# Fitting a helical minibinder to an OB-fold surface

A surface that mixes hydrophobic side chains with charged residues and exposed backbone poses a chemical problem: a binder must cover the nonpolar patches without stranding polar groups. The target here was a Zn-ribbon domain-containing OB-fold protein from a Candidatus Bathyarchaeota archaeon.

Target sequence: MAEAQPFTIEQWYNFLSEGKLMAVRCRNCGAKYLPPKPVCTNCYSRRLEWISLKPTGRLITYTIIHVAPERFQQFVPYAYGIVEFEDGLRLPGMIRDIDHGEIQIGMELELSFEPAVEDWPKWPRYYFRPVKH

Starting binder, 64 residues: GLKEELEFELFLVKQLAKSMGKEKEFEEFYEELKERLKRMGSKDEKKDFFFAQFMIWDFVQKLA

Here is the predicted structure of the unmutated complex.
Amino acid sequence: MAEAQPFTIEQWYNFLSEGKLMAVRCRNCGAKYLPPKPVCTNCYSRRLEWISLKPTGRLITYTIIHVAPERFQQFVPYAYGIVEFEDGLRLPGMIRDIDHGEIQIGMELELSFEPAVEDWPKWPRYYFRPVKH
Amino acid sequence: GLKEELEFELFLVKQLAKSMGKEKEFEEFYEELKERLKRMGSKDEKKDFFFAQFMIWDFVQKLA
């Protein structure tokens, strides 16, 4: 048997560190999951596969945060939102590299990866930025 | 650390949920998260962080 790439959040971040946005699809019923799940919650099959998603999506909601707990206040304001990718799959994240007054619901954003930290206790990070045309 | 990263993410998700008129749903989610972490009794920050991240993403999928 070939070594499986386990359907875990750890493996998902490994894909992100390689520049890949992945989701999981049930091979039995076609249901898709982000975050990855080890079993299909629609039909209970364990026949799953990693699928590649286009790393761009559309902004469905956001907020600008001007007041944060003291230890996080130094970098306000934060732009934080939810981006919807292929098949209605969603991720929350920071929106960067755009003046906050230019952010618009429905705009196309691309997922950008911060460099992966080899020491796992540090969470690899991602953010959304405007798609360059 | 990981606890600070999780706290920050939860703060951000809360503000977003409030902006969508979903603060009640966030509070229900947060109470469930706290109960689940307490029942785990884990001393492993990585396991807590990973589990919490899973619940956050699941919550986000369900926000309308």

All structures and outcomes came from computational prediction, and none was measured in a laboratory. The binder met the target through helices 1 and 3. Each trial modified the best design so far, called the parent.

## Trial 1. F11W and F50L

Together, F11W and F50L strengthened predicted binding. In helix 1, W11 kept the phenylalanine's contacts with target A68 and P69 and exchanged I65 for V67. Its indole donated a hydrogen bond to the V67 backbone, which a phenyl ring cannot do, while binder L12 picked up target I65. In helix 3, L50 retained target I9 and E10 and added W123. Either change could have helped, and both were carried forward.

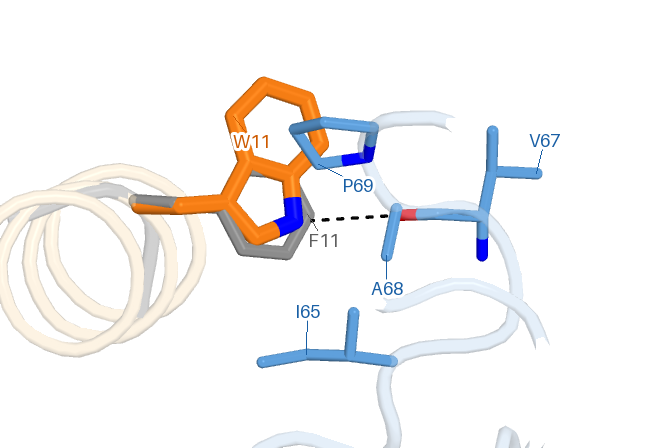
F11W beside target I65, V67, A68 and P69, with the old side chain gray, the new one orange and target residues blue. In every panel, a dashed line is a polar contact in that particular model; a bond that most other predictions lack is treated as absent in the text.

## Trial 2. M20Y

With M20Y, predicted binding was probably indistinguishable from the parent's. Both side chains rested against target T61, so the ring found no new partner. Contacts shifted around target W123, and binder W11 lost its hydrogen bond. The parent was kept.

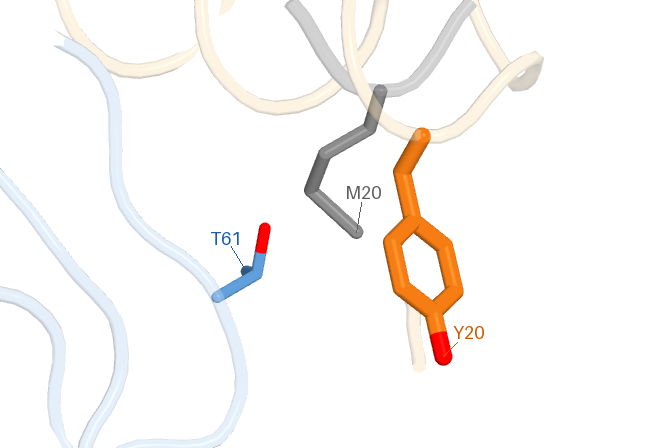
M20Y beside target T61.

## Trial 3. E5M and L16Y

Taking on E5M and L16Y was predicted to impair engagement severely. Binder M5 traded a salt bridge with target R125 for contacts with P121 and W123. Binder L16 had lain across target T61, Y62, T63, Y80, G81 and I82. Tyrosine lost G81, and binder V13 and M20 lost their contacts, as though the larger ring had lifted the helix. Lost charge, crowding or both may explain the result, and the pair was discarded.

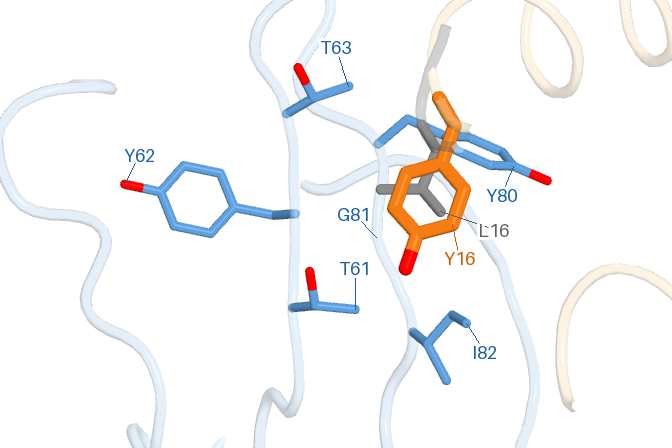
L16Y against target T61, Y62, T63, Y80, G81 and I82.

## Trial 4. K46R

The K46R binder was comparable to the parent in modelled affinity. Arginine preserved the positive charge and the salt bridge to target E10. An added contact with target W123 brought no evident benefit, so lysine stayed.

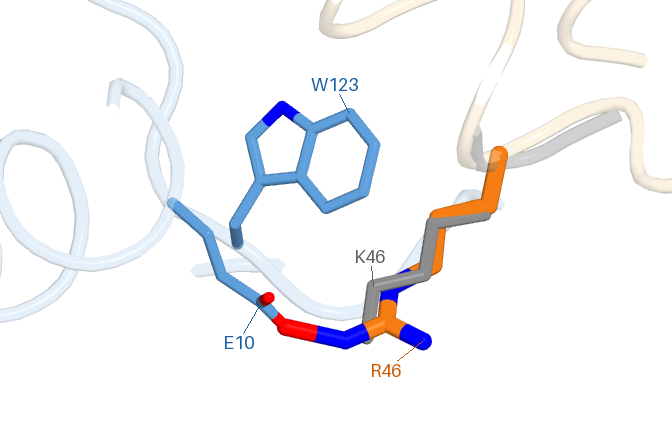
K46R with target E10 and W123.

## Trial 5. W11F and F54N

W11F and F54N left predicted binding about where it was. Restoring binder F11 removed the hydrogen bond to target V67, while N54 kept target P35 but lost I9. Neither that bond nor the ring at position 54 seemed essential, although the changes could have offset each other. The parent stood.

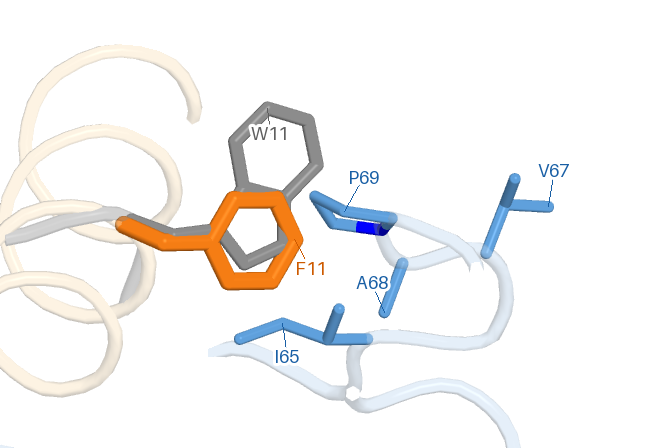
W11F near target I65, V67, A68 and P69.

## Trial 6. E4L and I56D

With E4L and I56D, the modelled complex was probably looser. Binder L4 settled against target F72, which glutamate had only grazed, but W11 lost its hydrogen bond. Binder position 56 had no steady target contact before or after, so replacing its hydrocarbon with a charge may have disturbed the binder's own packing. The effects were not separated, and neither change was kept.

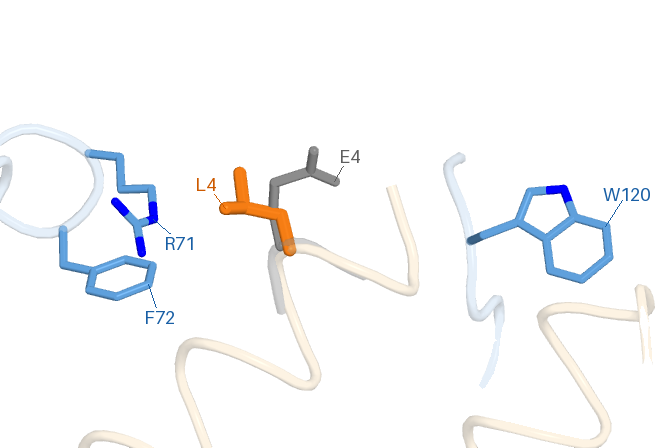
E4L near target R71, F72 and W120.

## Trial 7. V13F and V60F

Introducing V13F and V60F was expected to impair engagement. Despite its size, binder F13 only brushed target Y80, where valine had sat closely. F60 reached the same target residues as before, I82 and P92, while binder Q61 lost a backbone hydrogen bond to target R90. One or both sites may have lacked room for a ring, and the valines stayed.

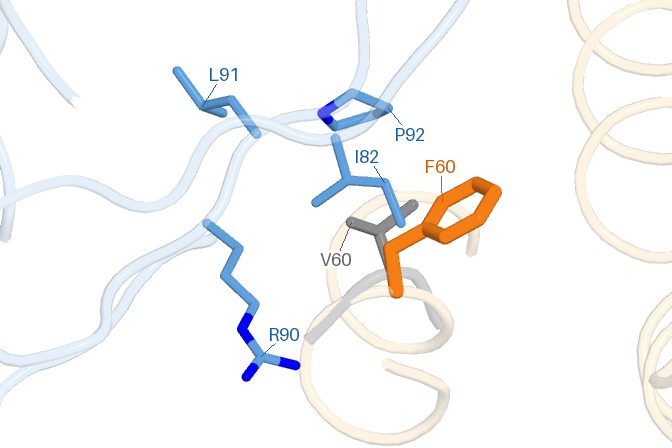
V60F beside target I82, R90, L91 and P92.

## Trial 8. L12I and F54L

The design with L12I and F54L was a far weaker predicted binder. Its I12 kept target I65 and Y80 but exchanged M94 for Y78, while L54 retained target I9 and P35. Binder W11 lost its hydrogen bond and K46 its salt bridge. Isoleucine branches nearer the backbone than leucine and might have shifted the helix, though it was not tested alone. The pair was dropped.

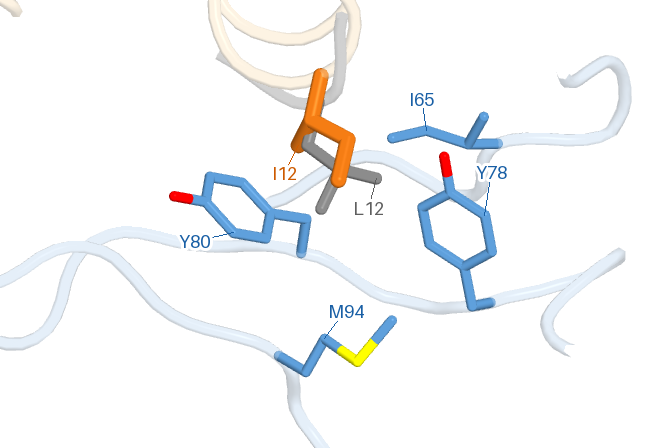
L12I among target I65, Y78, Y80 and M94.

## Trial 9. E4D

E4D left computed binding essentially as it was. The shorter acid formed a salt bridge with target R71, whereas glutamate had merely skimmed target F72. Such pairs can gain little when water competes for the charges, which may explain the result. The parent remained.

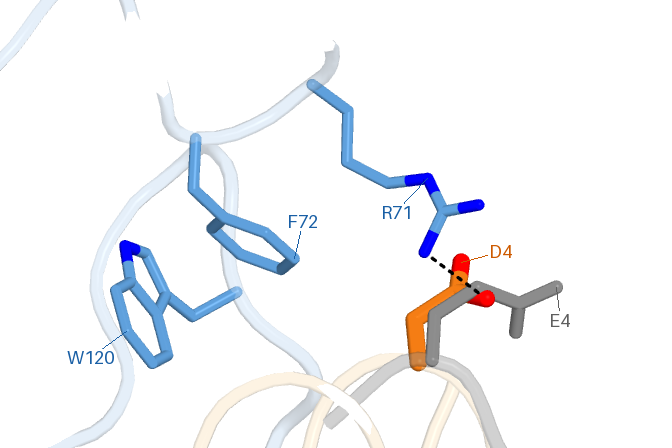
E4D near target R71, F72 and W120.

## Trial 10. Q53W

With Q53W, predicted binding was probably looser than the parent's. Glutamine had touched target I9; tryptophan instead met target Y13 and Y126, hydrogen bonding to Y13. These apparently favorable contacts did not explain the decline. Glutamine was retained.

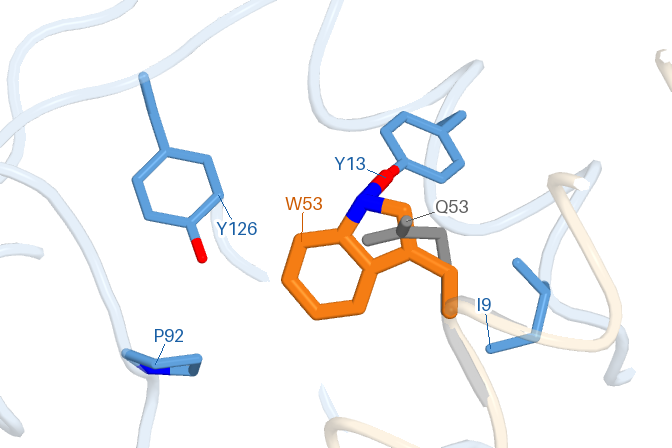
Q53W among target I9, Y13, P92 and Y126.

## Trial 11. K46N and L50P

Adopting K46N and L50P was predicted to preserve engagement. Binder N46 gave up the salt bridge to target E10, while P50 kept leucine's contacts with target I9, E10 and W123. Proline often disrupts helices, yet the pair carried no clear penalty, suggesting that the bridge was dispensable here. Neither change advanced.

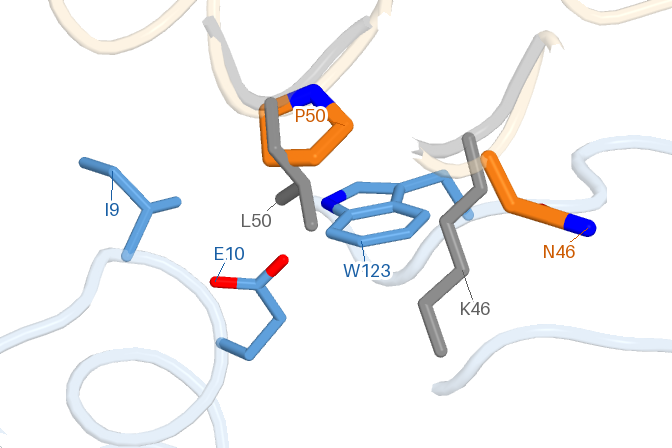
L50P and K46N with target I9, E10 and W123.

## Trial 12. L12Y and K46Y

The binder with L12Y and K46Y had far weaker modelled affinity. Its Y12 kept target I65, Y80 and M94 and added Y78. Its Y46 replaced the salt bridge to target E10 with a hydrogen bond and touched W123. The contacts offered no clear cause. Earlier tolerance at position 46 hinted at a strict shape requirement at 12, without isolating it. Both changes were discarded.

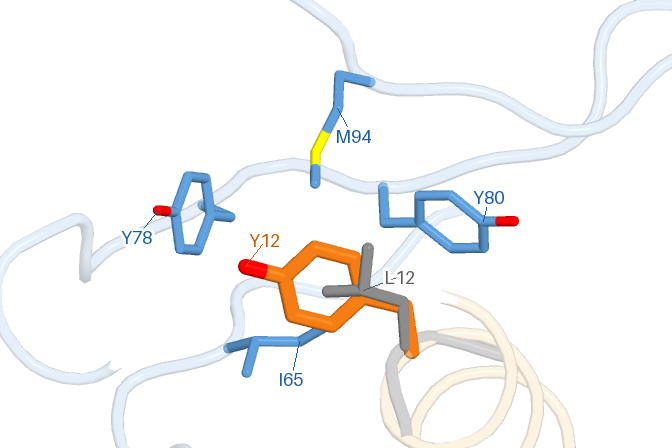
L12Y among target I65, Y78, Y80 and M94.

## Trial 13. W57L

W57L strengthened predicted binding. In helix 3, tryptophan had spread over target I9, W12, L34, P35, L91 and P92, of which leucine kept only W12, P35 and P92. Binder L50 exchanged target W123 for Y13, and binder E5 reached W123. The smaller side chain may have let the helices seat more comfortably, with fit mattering more than reach. This design became the parent.

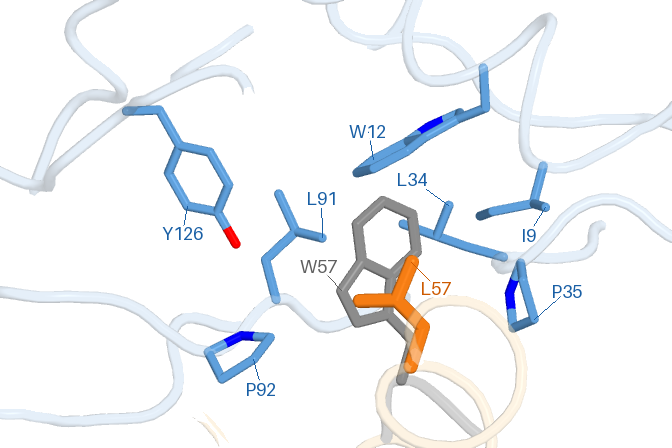
W57L among target I9, W12, L34, P35, L91 and P92.

## Trial 14. S42P and F54S

With S42P and F54S, computed binding was probably no different from the new parent's. Binder position 42 lay in a loop and made no lasting target contact in either form. S54 lost target I9 but retained P35, as asparagine had. The parent was kept.

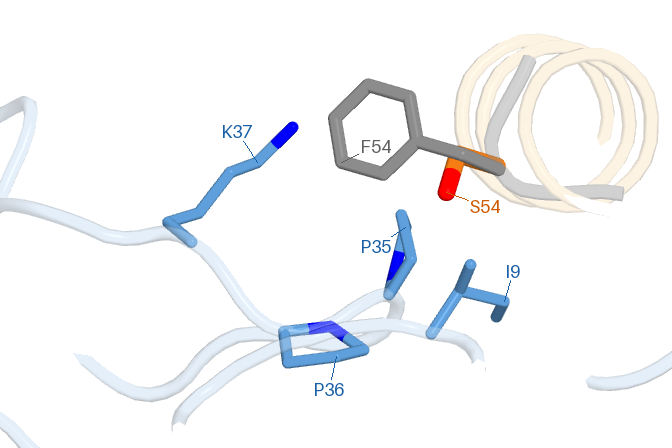
F54S near target I9, P35, P36 and K37.

## Trial 15. Q15E and F54S

Following Q15E and F54S, the complex showed roughly unchanged predicted binding. Binder E15 still lay against target I65, plausibly through the methylene groups it shares with glutamine. S54 again kept only target P35. Neither change was adopted.

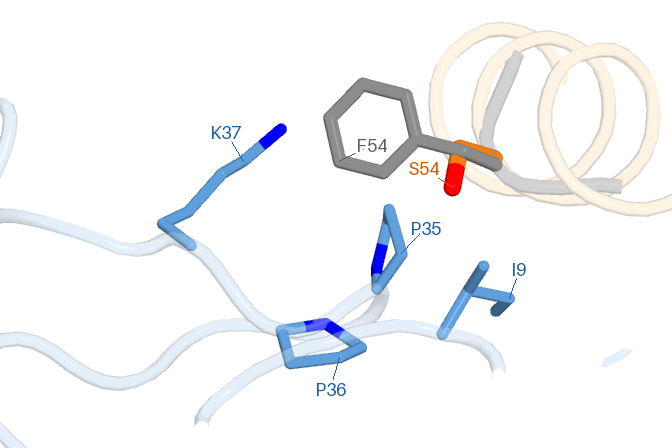
F54S beside target I9, P35, P36 and K37.

## Trial 16. F54S

F54S alone made little difference to modelled binding. Serine again held target P35 and released I9. With no second change to compensate, this suggested that the ring contributed little in this parent, which was retained.

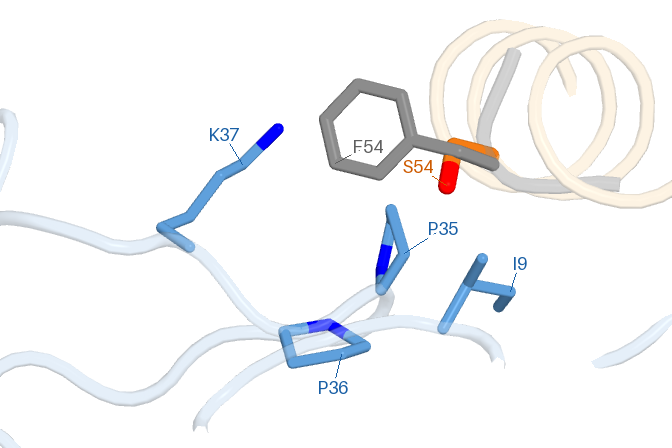
F54S with target I9, P35, P36 and K37.

## Trial 17. F26Y and K62Q

With F26Y and K62Q, predicted affinity probably matched the parent's. Binder positions 26, in helix 2, and 62, in helix 3, had no persistent target contact before or after. The added hydroxyl and lost charge presumably lay outside the interface, and the parent stood.

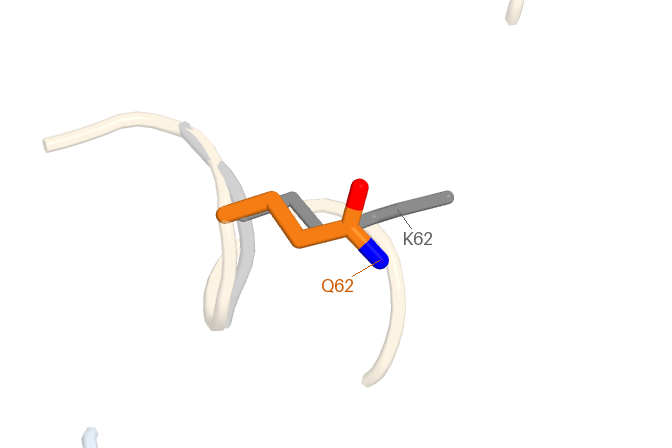
K62Q, with no target residue close enough to be drawn.

## Trial 18. L37W and S42P

Taking on L37W and S42P was expected to preserve engagement. Neither binder position, in helix 2 and a loop respectively, steadily touched the target in either form. Target W123 switched partners from binder E5 to L50 without apparent consequence. The pair was not kept.

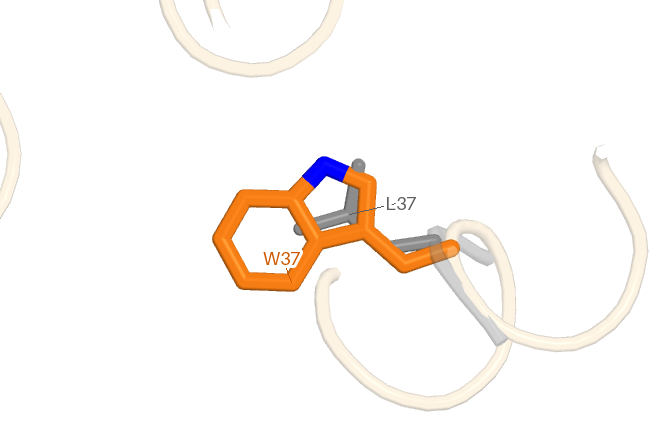
L37W, with no target residue close enough to be drawn.

## What the target wants from a binder

The best design carried F11W, F50L and W57L. Its interface was confidently modelled, and it was predicted to bind better than the starting design.

Final sequence: GLKEELEFELWLVKQLAKSMGKEKEFEEFYEELKERLKRMGSKDEKKDFLFAQFMILDFVQKLA

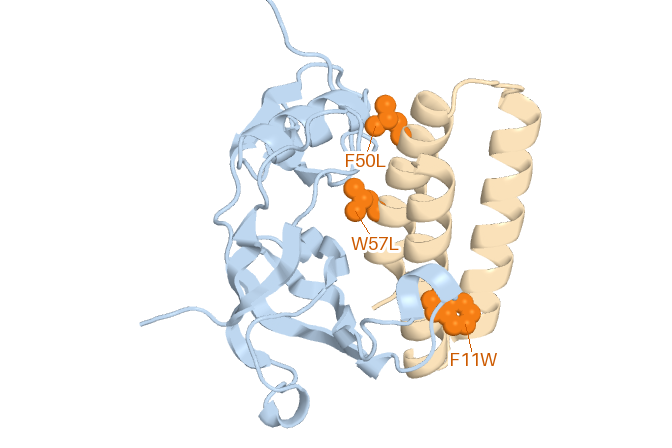
The final complex, with the target pale blue, the binder pale orange and side chains that differ from the start shown as orange spheres.

On helix 1, the predictions favored aromatics at 8 and 11, with F8 (never varied) against target F72, Y78 and M94, and W11 along the target's V67–P69 loop. They favored aliphatic L12, V13 and L16 over the strands around target Y80. Every large predicted loss involved replacing L12 or L16, though always alongside another change, in one case removal of the salt bridge from binder E5 to target R125.

On helix 3, the favored design placed moderately sized hydrophobic residues at 50, 57 and 60, with the clearest evidence for leucine over tryptophan at 57. Glutamines supplied hydrogen bonds, Q53 to target Y13 and Q61 to the backbone of target L34 and R90. Binder positions 46 and 54 tolerated smaller polar residues.

The predictions argued against tryptophan at 53, paired phenylalanines at 13 and 60, and E4L combined with I56D. Overall, they favored side chains that matched the available space, and extra bulk or an added salt bridge offered no assurance of improvement.